The target is a cupin type-2 domain-containing protein, or possibly one domain of it. Its binding site is a surface made mostly of beta strands, rich in hydrophobic side chains, with some polar and charged residues and parts of neighboring loops.

Target sequence: MAFTCTTPAVPTVQQDDETIRITRWDFEPGAVTGWHSHGWPYFVIMLFGGTLRIHDGTTVTDVPLAQGQAYMRPAGIQHDVMNGSDHPIAFIEIEVKKPGALKELSLS

The starting design is a helical minibinder of 83 residues: SEMDEFFEAFEQLDEDDDPEDLFDALLLLFGGGSSSSAYDAPFPTPNVADFLEDLDEDILRILIRVIKRTIREIRREDRRERQ

A model of the two together, with the target as the first chain:
Amino acid sequence: MAFTCTTPAVPTVQQDDETIRITRWDFEPGAVTGWHSHGWPYFVIMLFGGTLRIHDGTTVTDVPLAQGQAYMRPAGIQHDVMNGSDHPIAFIEIEVKKPGALKELSLS
Amino acid sequence: SEMDEFFEAFEQLDEDDDPEDLFDALLLLFGGGSSSSAYDAPFPTPNVADFLEDLDEDILRILIRVIKRTIREIRREDRRERQ
């Protein structure tokens, strides 16, 4: 476990088909996703801005993100994500399940 | 604001528009664009443009549809806070 003794973040799956999985994540202050791995490349769009605190297994990084700010990560990312703010955060996570995309985003 | 103008541009897109327009919009949203912010991609994220170029056109259309839905959700949440 990367973070300890914390409230779990709440995932709500909005769509999950052969091509895409869309999950809304809601975080109370200090809430965490728990350690997890991404089998697919994915996109994030912030619904409510704040600071994500991310543990990648070695390093903890604080990532300030504004409402509507977006980013992409490749397949293979493993981390634990916490709401590092003193207010609620939410974001939409969009996972792309295309085999070709996975092969192209495999990092050495 | 720049974010409001950006959201309006996305709302005017149709998922059946030219693939180049869909690609450009996605790259601006996820790739950091020319107005680079120090916080747009705090992780080393390889070549968003290359990733988007490898996606099938159908996936580009799906992403546009999902983003437009997300923008509506953001705006709905903003209206709730004002009430």

All structures here are computed rather than measured, as is every judgment of whether a change strengthens, weakens or preserves binding.

At the start, the binder's helix 5 lies across the target's strands, helices 2 and 4 meet around target Phe43, and the loop after helix 3 reaches target Tyr71 and Met72. That binder loop has a Phe43 of its own. Each variant is built on the best design so far and compared with it.

With Phe51Leu + Val66Asn + Glu73Arg, predicted affinity falls. In helix 4, leucine keeps target Met72 but loses the ring's contacts with target Pro41, Phe43, Ala101 and Leu105. In helix 5, asparagine leaves target Ile94, and arginine gives up the salt bridge to target Arg24. Both find new hydrogen bonds, which apparently do not repay the lost packing.

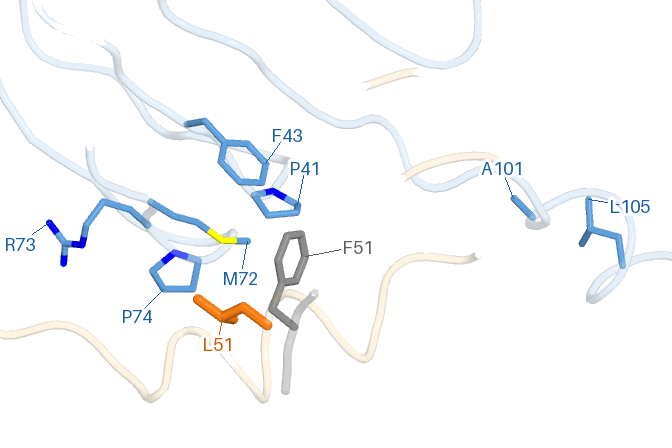
Phe51Leu near target Pro41, Phe43 and Met72, with the old side chain gray, the new one orange and target residues blue. The close-ups each come from a single predicted structure, whose polar contacts are dashed; the text follows the consensus of the predictions, so the two can differ.

Phe43Leu + Pro46Ala + Phe51Tyr leaves predicted affinity about the same. Leucine in the binder's loop still touches target Val63, Tyr71 and Arg73, and the replaced proline was only marginally in contact. Tyrosine retains target Pro41, Phe43 and Met72, suggesting that either aromatic ring suits this patch.

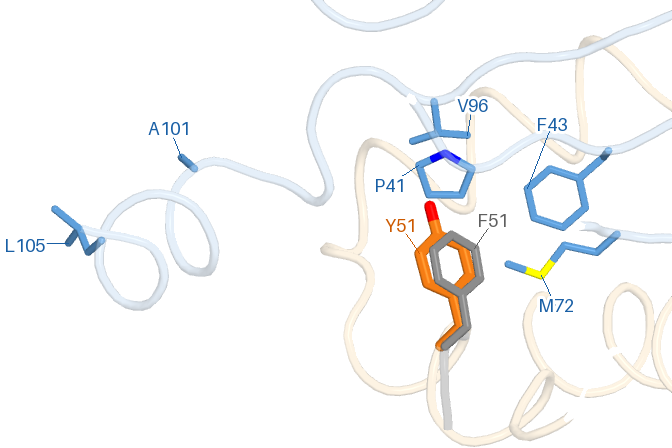
Phe51Tyr beside target Pro41, Phe43 and Met72.

Tyr39Val + Asp54His + Arg69Thr is computed to be neutral. Binder Tyr39 and Arg69 only graze the target, so shortening them sacrifices little. Histidine removes a negative charge from helix 4 near target Glu104, but any relief of repulsion brings no net gain.

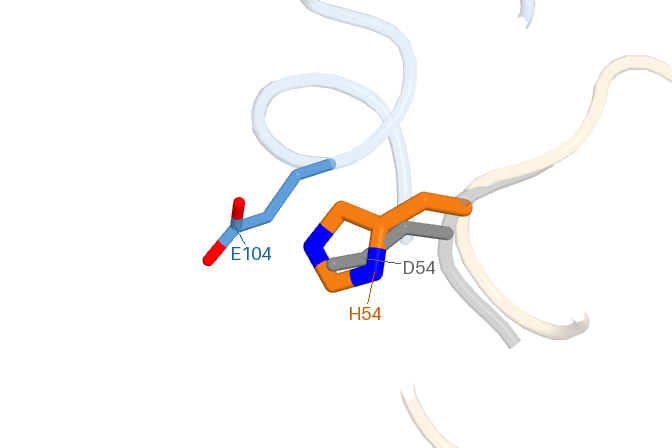
Asp54His with target Glu104.

Phe43Tyr + Leu52Arg + Asp56Ser makes a poorer predicted binder. Tyrosine keeps the old ring's partners, so suspicion falls on the other changes. Arginine in helix 4 abandons leucine's hydrophobic contact with target Phe43, and serine in the following loop cannot keep the salt bridge to target Lys98.

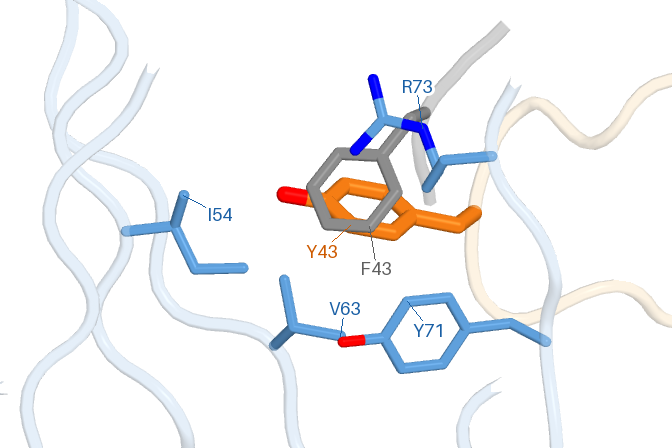
Phe43Tyr among target Ile54, Val63, Tyr71 and Arg73.

For Phe7Thr + Phe30Lys + Leu63Phe, predicted affinity falls steeply. Binder Phe30, in helix 2, sits against target Phe43, Ile45, Ala70 and Tyr71, whereas lysine reaches only target Gln69. A charge is probably unwelcome on that nonpolar patch. However, threonine also loses target Gly68, the new ring in helix 5 trades target Phe43 for Ile20, and the whole binder shifts, so the blame may be shared.

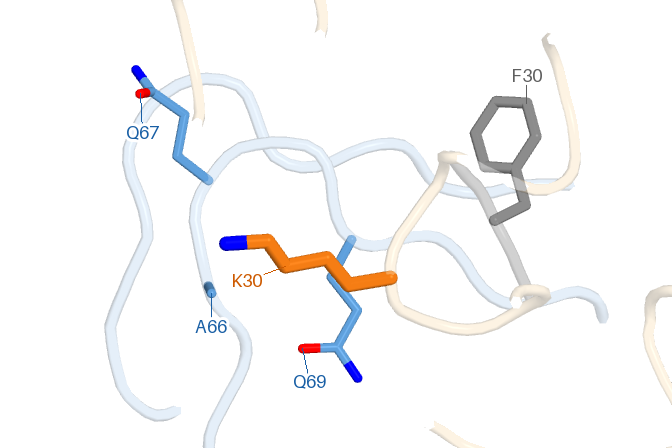
Phe30Lys near target Ala66, Gln67 and Gln69, with the old binder laid onto the new pose.

Met3Leu + Ile59Thr + Glu77Leu is about equal by the score. At the start of helix 5, threonine keeps target Thr19 while losing target Lys98. Farther along, leucine rests on target Phe48 as glutamate did. The loss of methionine's contact with target Gly68 also seems tolerable.

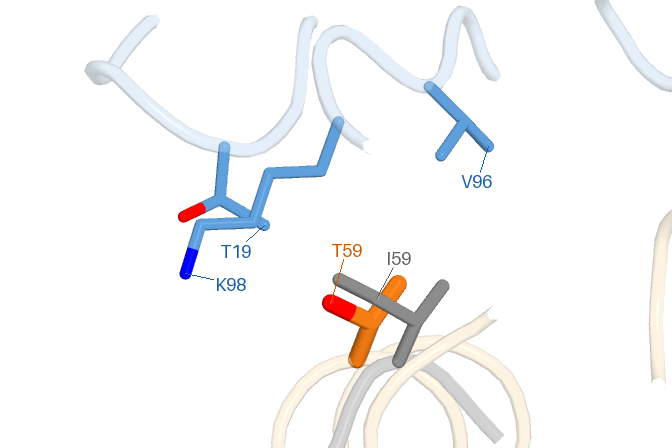
Ile59Thr with target Thr19, Val96 and Lys98.

Pro42Asp + Leu55Val + Ile59Ala is computed to be unfavorable. Aspartate in helix 3 loses proline's contact with target Val63, and alanine reaches neither target Thr19 nor Lys98. Binder position 55 stays marginal, while binder Thr45 lets go of target Met72. Thinner packing in separate places plausibly adds up.

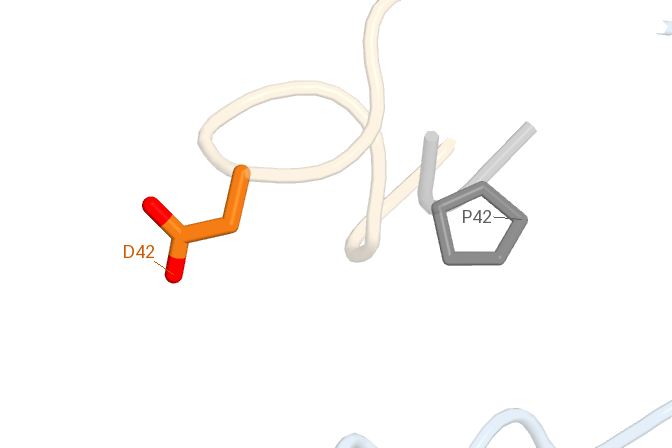
Pro42Asp, with the old binder laid onto the new pose and no target residue close enough to draw.

Predicted affinity holds steady with Met3Ile + Tyr39Leu + Asp40Glu. Isoleucine takes over helix 1's contact with target Gly68. In helix 3, leucine finds no lasting partner, and the new glutamate gains a backbone hydrogen bond with target Gln69, without evident benefit.

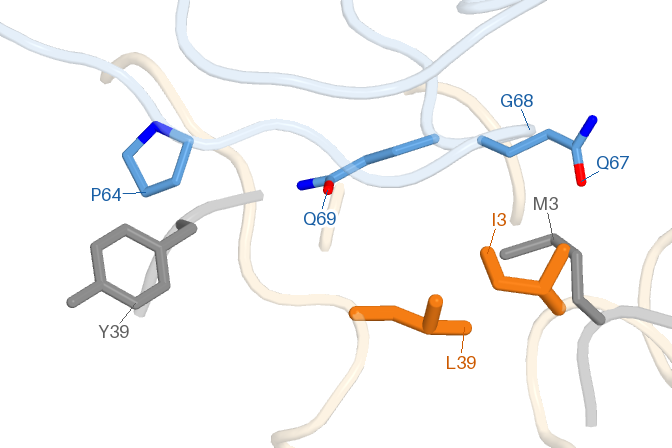
Met3Ile + Tyr39Leu near target Pro64, Gly68 and Gln69.

Phe51Asn + Leu52Phe + Ile59Asn is far less likely to bind, by the model. The binder cannot be placed reliably, so its new contacts are unknown. A reasonable inference is that small polar asparagines strip away too much hydrophobic surface, particularly the ring that covered target Pro41, Phe43 and Met72.

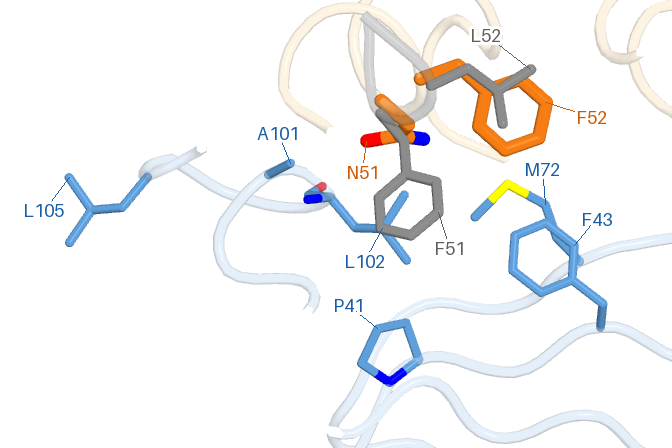
Phe51Asn + Leu52Phe with target Pro41, Phe43 and Met72.

Leu52Tyr + Thr70Leu + Ile74Ser is inferior by the score. Each position gives something up: tyrosine loses target Phe43, leucine loses target Ile45, and serine loses target Gln67. Binder Thr45 also parts from target Met72. The tyrosine and leucine are larger than the residues they replace yet touch less, suggesting that shape matters more than bulk here.

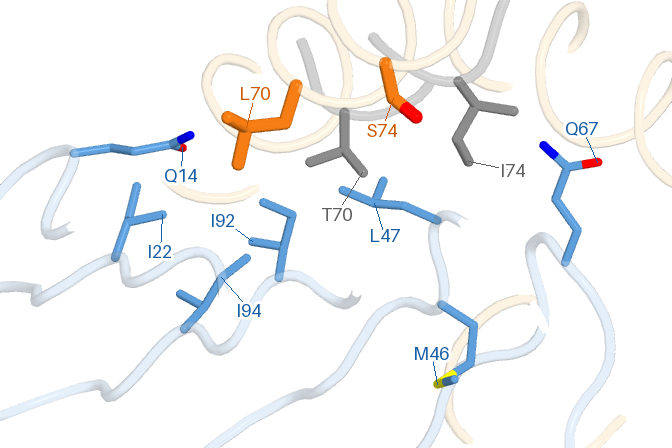
Thr70Leu + Ile74Ser near target Leu47, Gln67 and Ile92.

Leu55Pro + Leu63Lys + Glu81Leu yields a much poorer predicted binder, with no dependable model of the complex. Binder Leu63 had rested on target Phe43 and Ile94, where burying lysine's charge would probably be costly. Proline might also distort the loop before helix 5. Binder Glu81 had no lasting contact to lose.

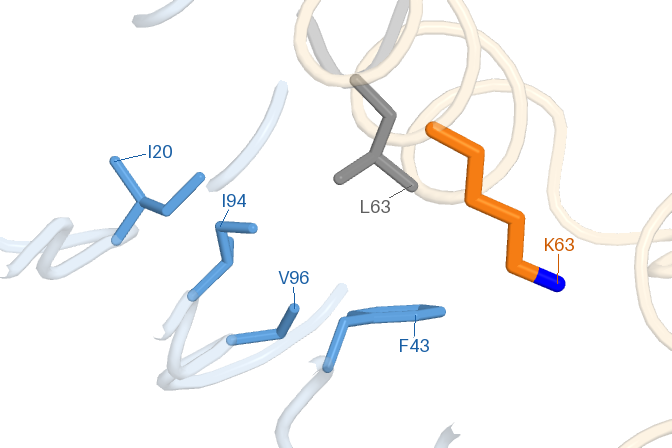
Leu63Lys with target Ile20, Phe43, Ile94 and Val96.

Tyr39Phe + Phe43Tyr + Glu77Met makes little difference to predicted affinity. Phenylalanine in helix 3 gains target Tyr71, while the loop's tyrosine keeps only target Ile54 and Arg73. Methionine spans target Leu47 and Phe48. These gains and losses may roughly cancel.

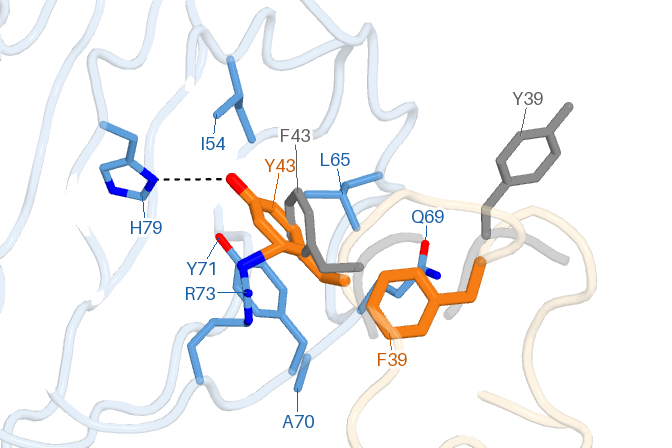
Tyr39Phe + Phe43Tyr around target Ile54, Tyr71 and Arg73.

With Leu29Tyr + Ala41Glu + Asp78Gln, predicted affinity rises, and this variant replaces the starting design as the best design so far. In helix 2, tyrosine keeps leucine's contact with target Ala70, adds target Ile45 and hydrogen-bonds to the backbone of target Gly68. A ring tipped with a hydroxyl can serve both nonpolar and polar partners, making this the likeliest source of the gain, though it is not tested alone. Binder Glu41 stays off the target, and glutamine preserves aspartate's hydrogen bond to target Gln67. All three changes carry forward.

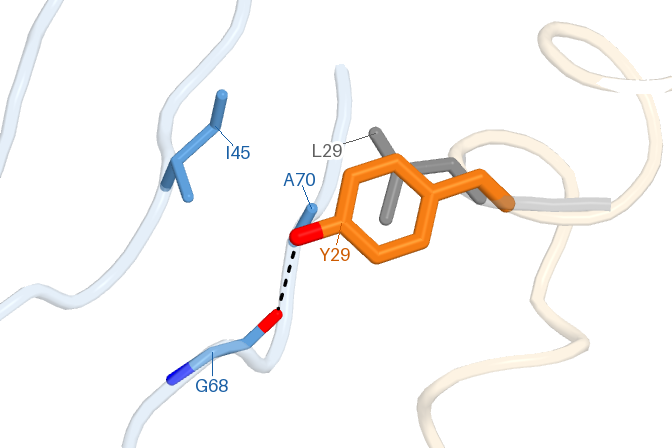
Leu29Tyr beside target Ile45, Gly68 and Ala70.

Met3Leu + Phe43Ala + Glu53Arg is less likely to bind, by the model. Alanine loses the loop's hold on target Ile54, Tyr71 and Arg73, and the binder settles into a different position. Leucine still meets target Gly68, and binder position 53 remains out of contact, so the missing ring is the probable cause.

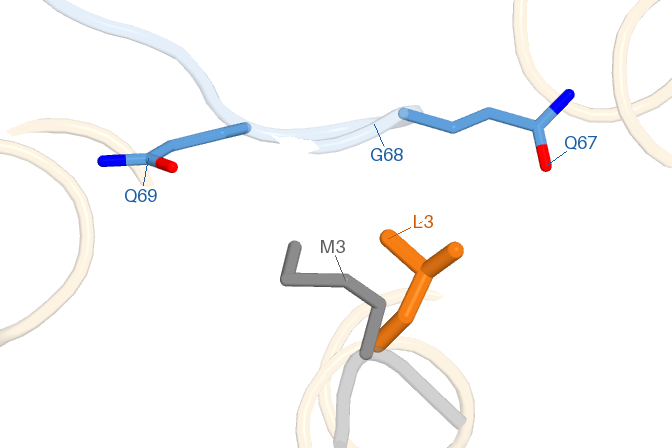
Met3Leu with target Gln67, Gly68 and Gln69.

Met3Leu + Ser35Asp + Ile59Thr lowers predicted affinity. Leucine and threonine keep their positions' contacts with target Gly68 and Thr19, and both appeared earlier in a neutral variant. That points tentatively to aspartate, which loses the hydrogen bond from the binder's serine-rich loop to target Gln69. Elsewhere, binder Leu52 and Leu63 slip off target Phe43 and Ile94, respectively.

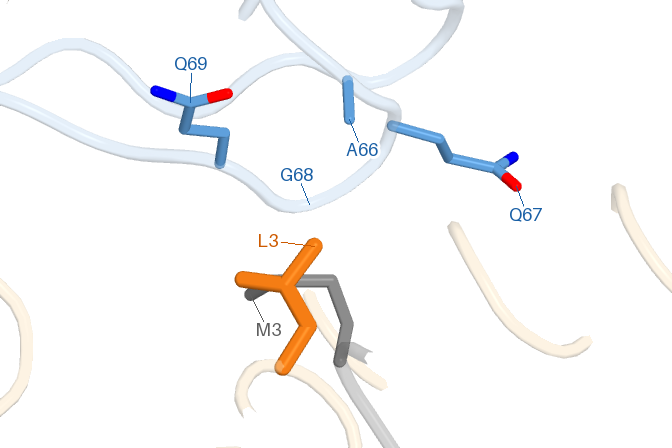
Met3Leu near target Ala66, Gln67, Gly68 and Gln69.

Thr70Ile + Glu73Ser + Glu77Leu is level with the best design so far, by the score. Along helix 5, isoleucine keeps target Ile45 and adds Ile92, while leucine stays on target Phe48. Serine loses both target Leu47 and the salt bridge to target Arg24. That bridge is therefore either dispensable or offset by the added packing.

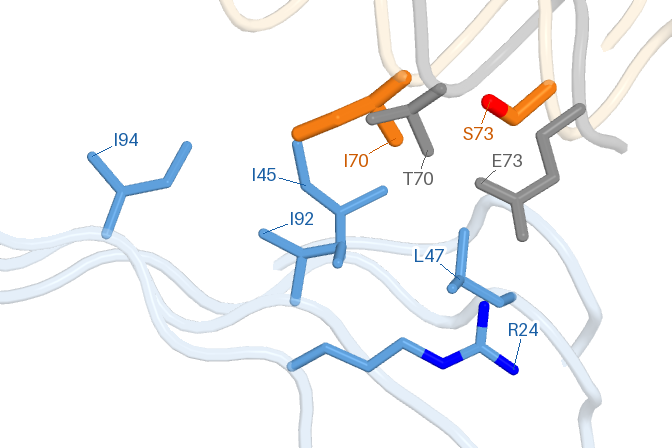
Thr70Ile + Glu73Ser with target Arg24, Ile45, Leu47 and Ile92.

Pro42Ala + Phe51Tyr + Val66Thr is computed to be favorable, and all three changes enter the best design so far. Alanine gives up proline's contacts, now with target Leu65 and Tyr71, but its neighbors engage: binder Tyr39 meets target Val63, and binder Ser34 and Ser36 gain hydrogen bonds with target Gln69 and Pro64. Removing proline may let this segment settle closer. The new tyrosine keeps target Pro41, Phe43 and Met72, while threonine, branched like valine, touches target Ile22 as well as Ile94. No single change can be credited.

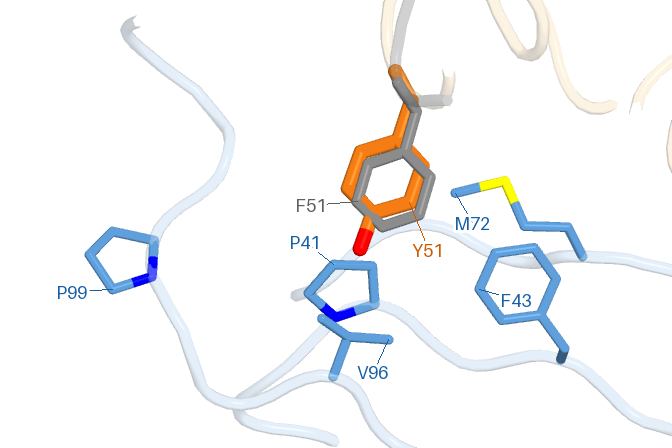
Phe51Tyr among target Pro41, Phe43, Met72 and Val96.

Ala38Ile + Phe43Glu + Thr70Ile is a poorer predicted binder. Glutamate forms a salt bridge with target Arg73 but surrenders the ring's packing against target Ile54, Thr61 and Val63. The isoleucine in helix 3 adds target Val63, and the one in helix 5 trades target Leu47 for Ile92. An ion pair seems a weak substitute for hydrophobic coverage at this loop.

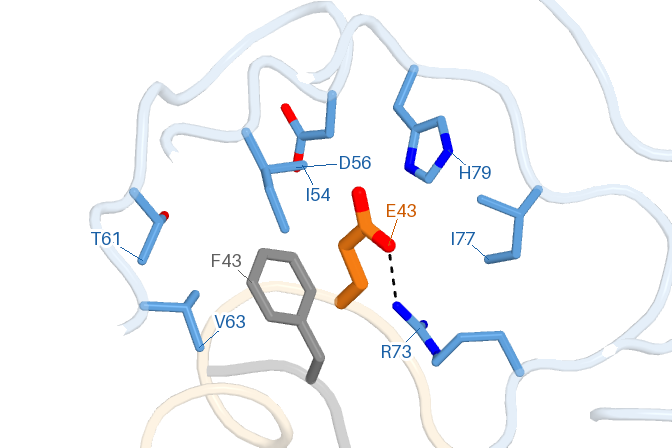
Phe43Glu near target Ile54, Thr61, Val63 and Arg73.

The best design overall carries Leu29Tyr + Ala41Glu + Pro42Ala + Phe51Tyr + Val66Thr + Asp78Gln. It is a far better predicted binder than the starting design, and its interface is modelled with confidence.

Final sequence: SEMDEFFEAFEQLDEDDDPEDLFDALLLYFGGGSSSSAYDEAFPTPNVADYLEDLDEDILRILIRTIKRTIREIRREQRRERQ

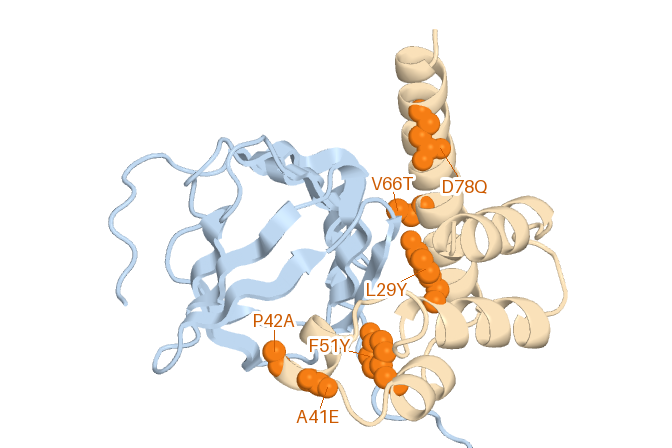
The final complex, with the target pale blue, the binder pale orange and side chains that differ from the start as orange spheres.

Because changes were always made in groups, the preferences of single positions are inferences. Above all, the predictions favor hydrophobic coverage of the strands around target Phe43, Ile45, Met72 and Ile94. On the binder, that means phenylalanine at 30, phenylalanine or tyrosine at 51, and leucine at 52 and 63. Binder position 43 needs a sizable hydrophobic side chain for the patch around target Ile54 and Val63, with leucine or tyrosine tolerated in place of phenylalanine. Branched residues such as threonine or isoleucine suit binder position 70, and isoleucine is the safest choice at 59.

Around this core, the predictions favor uncharged hydrogen-bonding groups, notably binder Tyr29 and the serines at 34 to 36, several of which reach the target's backbone. Binder Ala42 and Thr66 belong to the favored combination, while positions 3, 39 and 77 accept several side chains. What to avoid is charge at binder positions 30, 43, 52 and 63, aspartate at 35 or 42, and small side chains at 43 or 51, even when the exchange offers a new salt bridge.